The target is a bacterial ParB-like nuclease family protein.

Target sequence: MRVLGASSEDEMVACFLRGELASRRFGPKLRSHLAVGEERLLARPDLADEGANRARRALLAATRGYGENRDLFENFPTGVTWIRALLSNEEASGVRYIDYSYWIELSGGSRRPTDAAKRIRAGLRAFEVPNEPFLEAADARSGFPPLILVGERRDELVCLEGNLRLTAYALAGFPADIECLVGTAPAMRRWAR

Starting nanobody, numbered sequentially rather than by an antibody scheme: EVQLLESGGGLVQAGDSLRLSCAASGRTFHKQVIGWFRQAPGKEREFVAAIIVGMGYTYYADSVKGRFTISRDNAKNTVYLQMNSLKPEDTAIYYCAASSYTRSPSSGKRVKYIYWGQGTQVTVSS

All structures here are modeled, so every effect on binding is a prediction and not a measurement.

Round 1 applies R110S/Y113A to CDR3 of the starting nanobody, the initial template. Binder R110 forms a salt bridge with target E105, and binder Y113 rests against target F127. The variant underperforms in silico. The serine only grazes target I104 and G109, and the alanine has no lasting contact. Losing either the charge pair or the aromatic packing could be responsible.

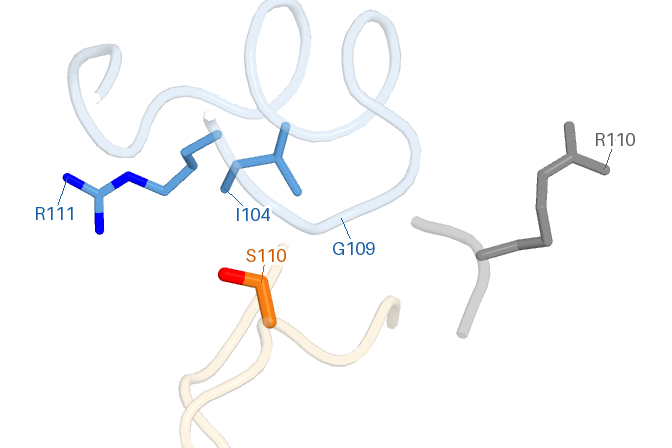
R110S near target I104, G109 and R111, with the old binder overlaid on the new pose (old side chain gray, new orange, target blue). Throughout, dashed lines are the polar contacts of just the one model drawn; the text follows the consensus of the predictions, so the two can differ.

Round 2 tries M55L/Y57L in CDR2, where the methionine lies against target Y100 and W103 and the tyrosine against target R25 and F26. Predicted affinity is essentially unchanged, and the template stays. Binder L55 keeps only W103 and L57 only R25, suggesting that this patch tolerates somewhat less packing.

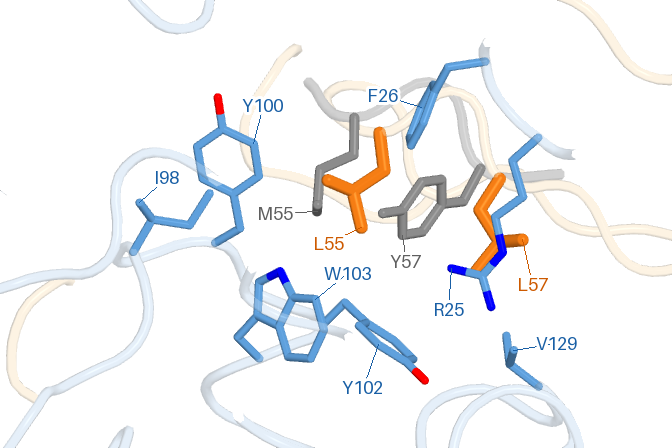
M55L/Y57L among target R25, F26, Y100 and W103.

Round 3 makes K31Y/S99T/S100N. Binder K31, in CDR1, pairs with target D99 and packs against target Y100, and it joins both CDR3 serines in hydrogen bonding to target S101. The combination is expected to hurt badly. No reliable pose emerges, so lost charge and crowding around target S101 remain only possible explanations.

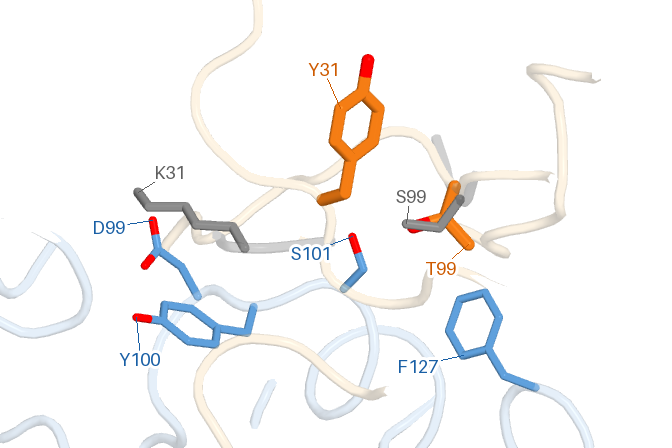
K31Y and S99T overlaid on the template pose, near target D99, Y100, S101 and F127.

Round 4 changes all three loops with V33I/Y59D/R103T. Binder V33 touches target Y102 and F127, Y59 covers target P130, and R103 makes a salt bridge with target D99. Predicted affinity decreases sharply. The model cannot place the variant with confidence, and the cost cannot be divided among added bulk, a lost ring and a lost charge.

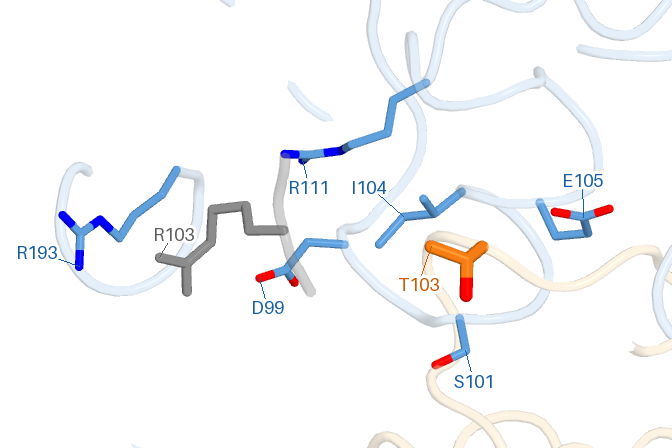
R103T overlaid on the template pose, near target D99, R111 and R193.

Round 5 tests R110N alone, at the arginine that pairs with target E105 while sitting near the like-charged target R119. This variant is expected to be a much weaker binder. Its pose is uncertain, but a short, neutral amide presumably cannot replace arginine's reach and charge. The contacts do not explain why serine cost less in round 1.

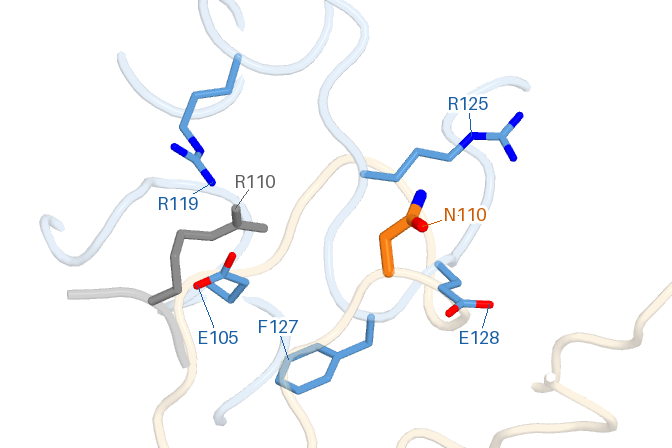
R110N overlaid on the template pose, near target E105 and R119.

Round 6 introduces H30R/V111I. In CDR1, H30 leans on target D71 and Y100; in CDR3, V111 touches target F127 and makes a backbone hydrogen bond to target E105. The pair is predicted to bind more tightly and becomes the template. Binder R30 reaches target E74 for a salt bridge and hydrogen bonds to target Y100. Binder I111 keeps the valine's contacts and adds packing on target I104 and E105. Better charge matching and fuller nonpolar packing may both contribute.

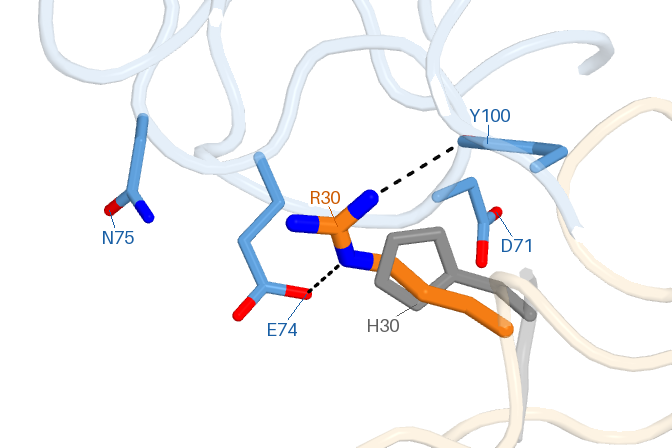
H30R beside target D71, E74 and Y100.

Round 7 examines Q32L/M55G/Y57F. Binder Q32 just brushes target S101. Binder M55 now lies against target I98, Y100 and W103, with a backbone hydrogen bond to target R64, and Y57 contacts target F26 and W103. The variant underperforms severely in silico. No dependable pose is found; glycine may leave a gap and loosen CDR2, though its effect is not isolated.

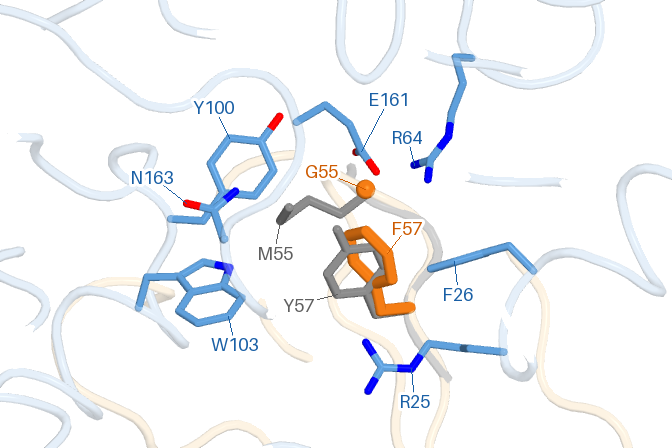
Y57F and M55G overlaid on the template pose, near target F26, R64, Y100 and W103.

Round 8 combines M55Y/S99A, replacing that same methionine and a CDR3 serine that now sits against target F127. A large decrease in affinity is predicted. The nanobody shifts, with Y55 only skimming target F26 and W103 while A99 stays on F127. The rigid ring may fit poorly, but the alanine could equally be the cause.

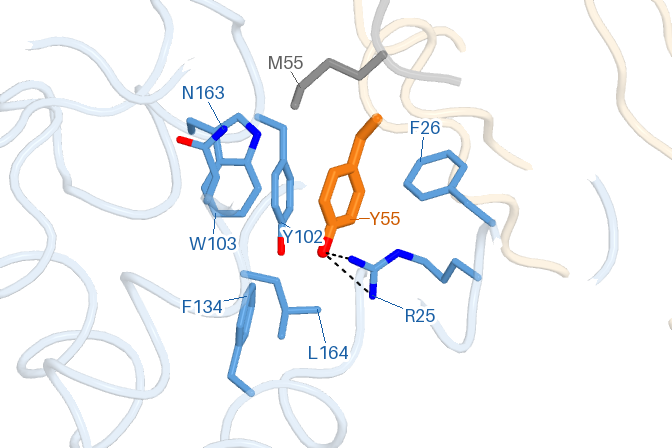
M55Y near target F26, Y102 and W103.

In round 9 the replacements are G56T/R103L. Binder G56 lightly touches target F26 and R64, while R103 lies against target D99 and the like-charged R193. These changes are expected to hurt. The pose moves, leaving L103 in faint contact with target I104 and T56 with target F26 and K29, and binder M55 loses target R64 and I98. Leucine probably suits the charged patch poorly, and threonine may constrain CDR2.

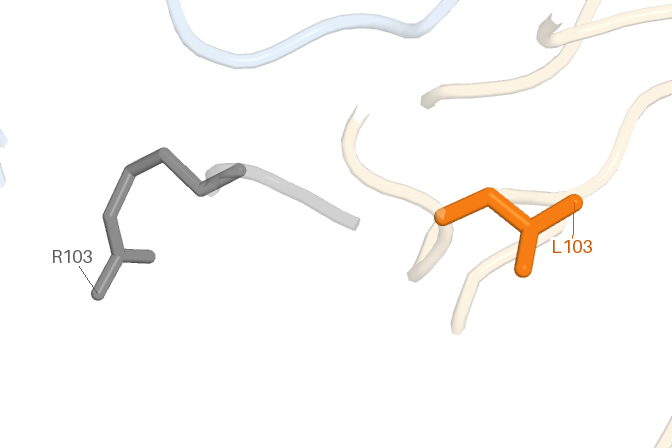
R103L with the old binder overlaid on the new pose, and no target residue close enough to draw.

Round 10 takes S99A by itself, at the serine next to target F127. It is predicted to bind far more weakly. The alanine still touches F127, yet the pose shifts, and binder F47 loses target E128 while M55 loses target R64 and I98. The hydroxyl, which bonded to target S101 in the starting model, may help position CDR3. This replacement alone could account for round 8.

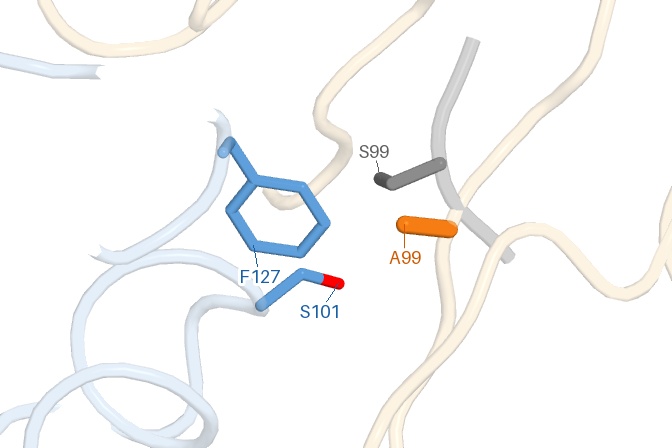
S99A beside target S101 and F127.

Round 11 brings Q32R/I34M/M55E. In CDR1, Q32 grazes target S101 and I34 has no steady partner, while M55 in CDR2 packs on target I98, Y100 and W103. Predicted affinity increases, and the variant takes over as template. Binder E55 keeps that packing and adds a hydrogen bond to target W103, and binder R103 regains its salt bridge with target D99. Binder R32 and M34 gain no contacts. Glutamate's flexible stem and polar tip plausibly suit the site, but the credit cannot be assigned to one replacement.

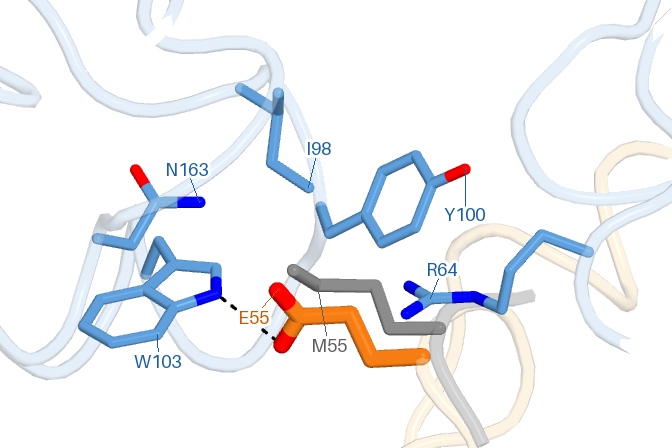
M55E among target R64, I98, Y100 and W103.

Round 12 tries R30N/Y113G. Binder R30 touches target D71 and pairs with target E74; Y113 packs on target F127 and hydrogen bonds to its backbone. The result is expected to be a far weaker binder. Binder N30 keeps D71 and bonds to target Y100 but loses the salt bridge, and G113 contacts nothing steadily. Hydrogen bonds from binder S100 and Y101 also vanish, suggesting that the disturbance spreads through CDR3.

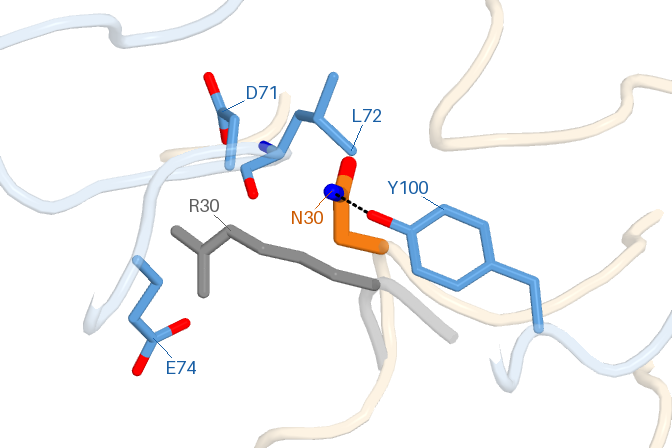
R30N near target D71, E74 and Y100.

Round 13 makes Y57T/T102S/R103F. Binder Y57 rests on target R25 and F26, T102 brushes target I104, and R103 pairs with target D99. The set underperforms heavily in silico. The nanobody shifts, and none of the new side chains holds a contact. As in rounds 4 and 9, a neutral residue at binder position 103 accompanies a loss, which hints that its charge matters, although it never changes alone.

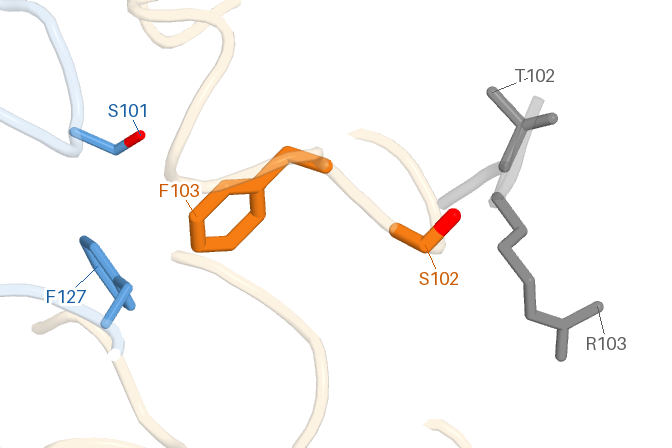
R103F and T102S with the old binder overlaid on the new pose, near target S101 and F127.

Round 14 tests I52P, at a CDR2 isoleucine that packs on target Y102. The replacement is expected to help and is carried into the template. Proline keeps that contact, while binder V33 gains packing on target S101 and V53 on target Y100. Its ring may hold the loop in a better-fitting shape. Binder E55 loses its hydrogen bond to target W103, so that bond appears dispensable.

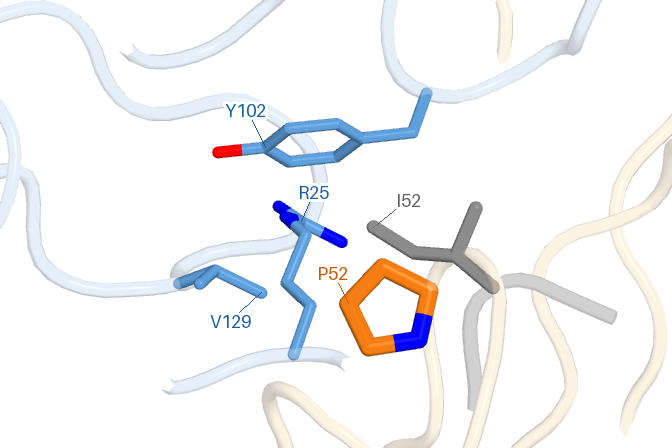
I52P near target R25, Y102 and V129.

Round 15 applies R110Y/K112L to CDR3, where R110 pairs with target E105 and K112 only skims target F127. Predicted affinity decreases steeply. The placement is too uncertain to yield contacts, but tyrosine, like serine and asparagine before it, offers E105 no opposite charge. The leucine's share is unknown.

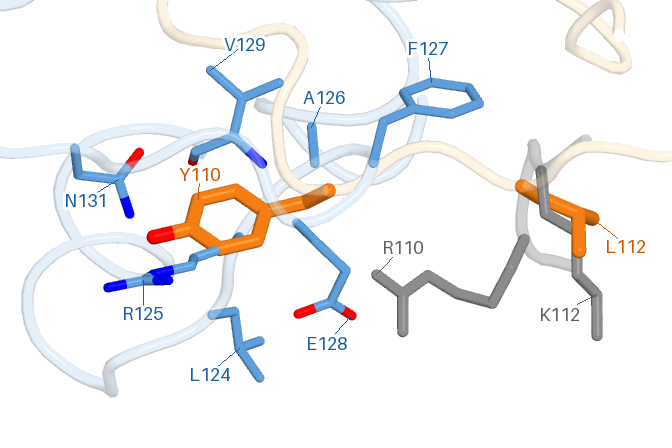
R110Y/K112L overlaid on the template pose, near target R125, F127 and E128.

Round 16 combines R30S/S100Y/Y113F. Binder R30 pairs with target E74 and hydrogen bonds to the backbone of target D71, S100 makes a backbone hydrogen bond to target S101, and Y113 lies on target F127. The variant is predicted to bind much more weakly. With no trustworthy pose, the lost charge, the bulk at binder position 100 and the missing hydroxyl at 113 are all candidates.

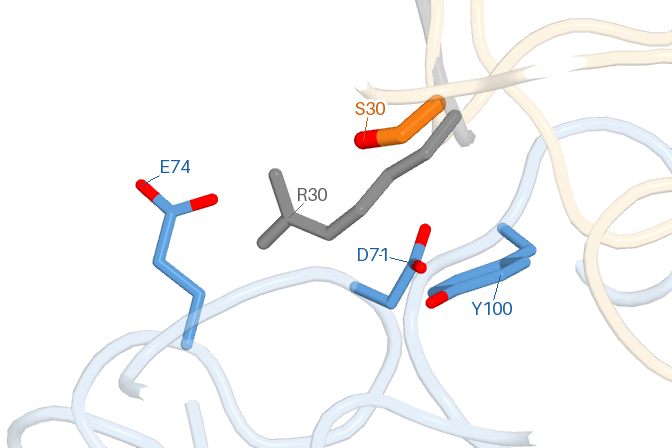
R30S overlaid on the template pose, near target D71, E74 and Y100.

Round 17 uses R30S/Y101W, changing the same arginine and a CDR3 tyrosine that hydrogen bonds to both the side chain and backbone of target D99. This is expected to hurt substantially. Binder S30 merely grazes target D71 and Y100. Binder W101 keeps the backbone bond and packs on target Y100, but loses the bond to the carboxylate. The added packing apparently cannot make up for the lost polar contacts.

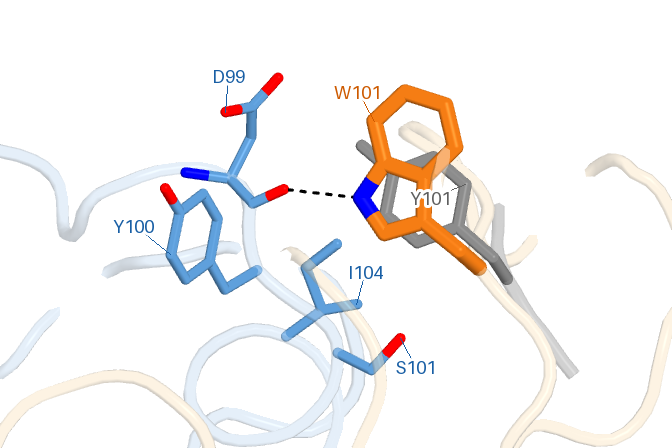
Y101W beside target D99, Y100, S101 and I104.

The best design is the round 14 template, carrying H30R/Q32R/I34M/I52P/M55E/V111I. It has a confidently modeled interface and is expected to be a far stronger binder than the starting nanobody.

Final sequence: EVQLLESGGGLVQAGDSLRLSCAASGRTFRKRVMGWFRQAPGKEREFVAAIPVGEGYTYYADSVKGRFTISRDNAKNTVYLQMNSLKPEDTAIYYCAASSYTRSPSSGKRIKYIYWGQGTQVTVSS

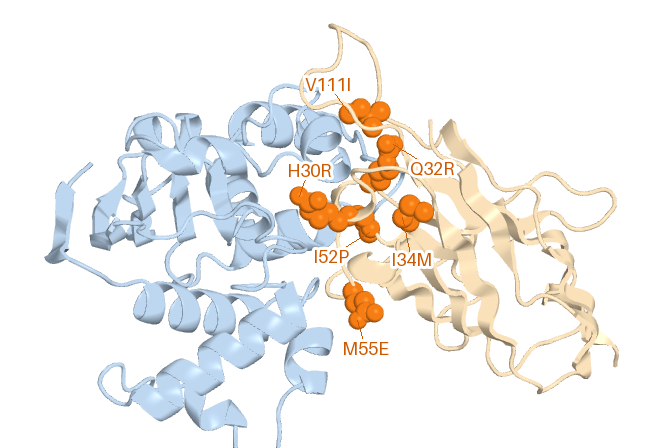
The whole final complex, with the target pale blue, the binder pale orange and side chains that differ from the start as orange spheres.

The predictions favor a binder that meets this target's acidic residues with long, positive side chains: binder R30 for target E74, K31 and R103 for target D99, and R110 for target E105. Only R110 is tested alone, but every variant that neutralizes one of these underperforms in silico. Around target D99 and S101, the models favor hydrogen bonding from small serines at binder positions 99 and 100 and tyrosine at 101, with the clearest evidence for the hydroxyl at 99.

The target's aromatic residues are best met by close nonpolar packing. In the models, binder V33, P52 and V53 gather around target Y102, and binder I111 and Y113 cover target F127. Binder positions 55 and 57 look more forgiving: both accept leucine, and 55 also takes glutamate. The predictions argue against removing the positive charges or the position 99 hydroxyl and, less certainly, against adding bulk near target S101 or stripping the ring from binder position 113.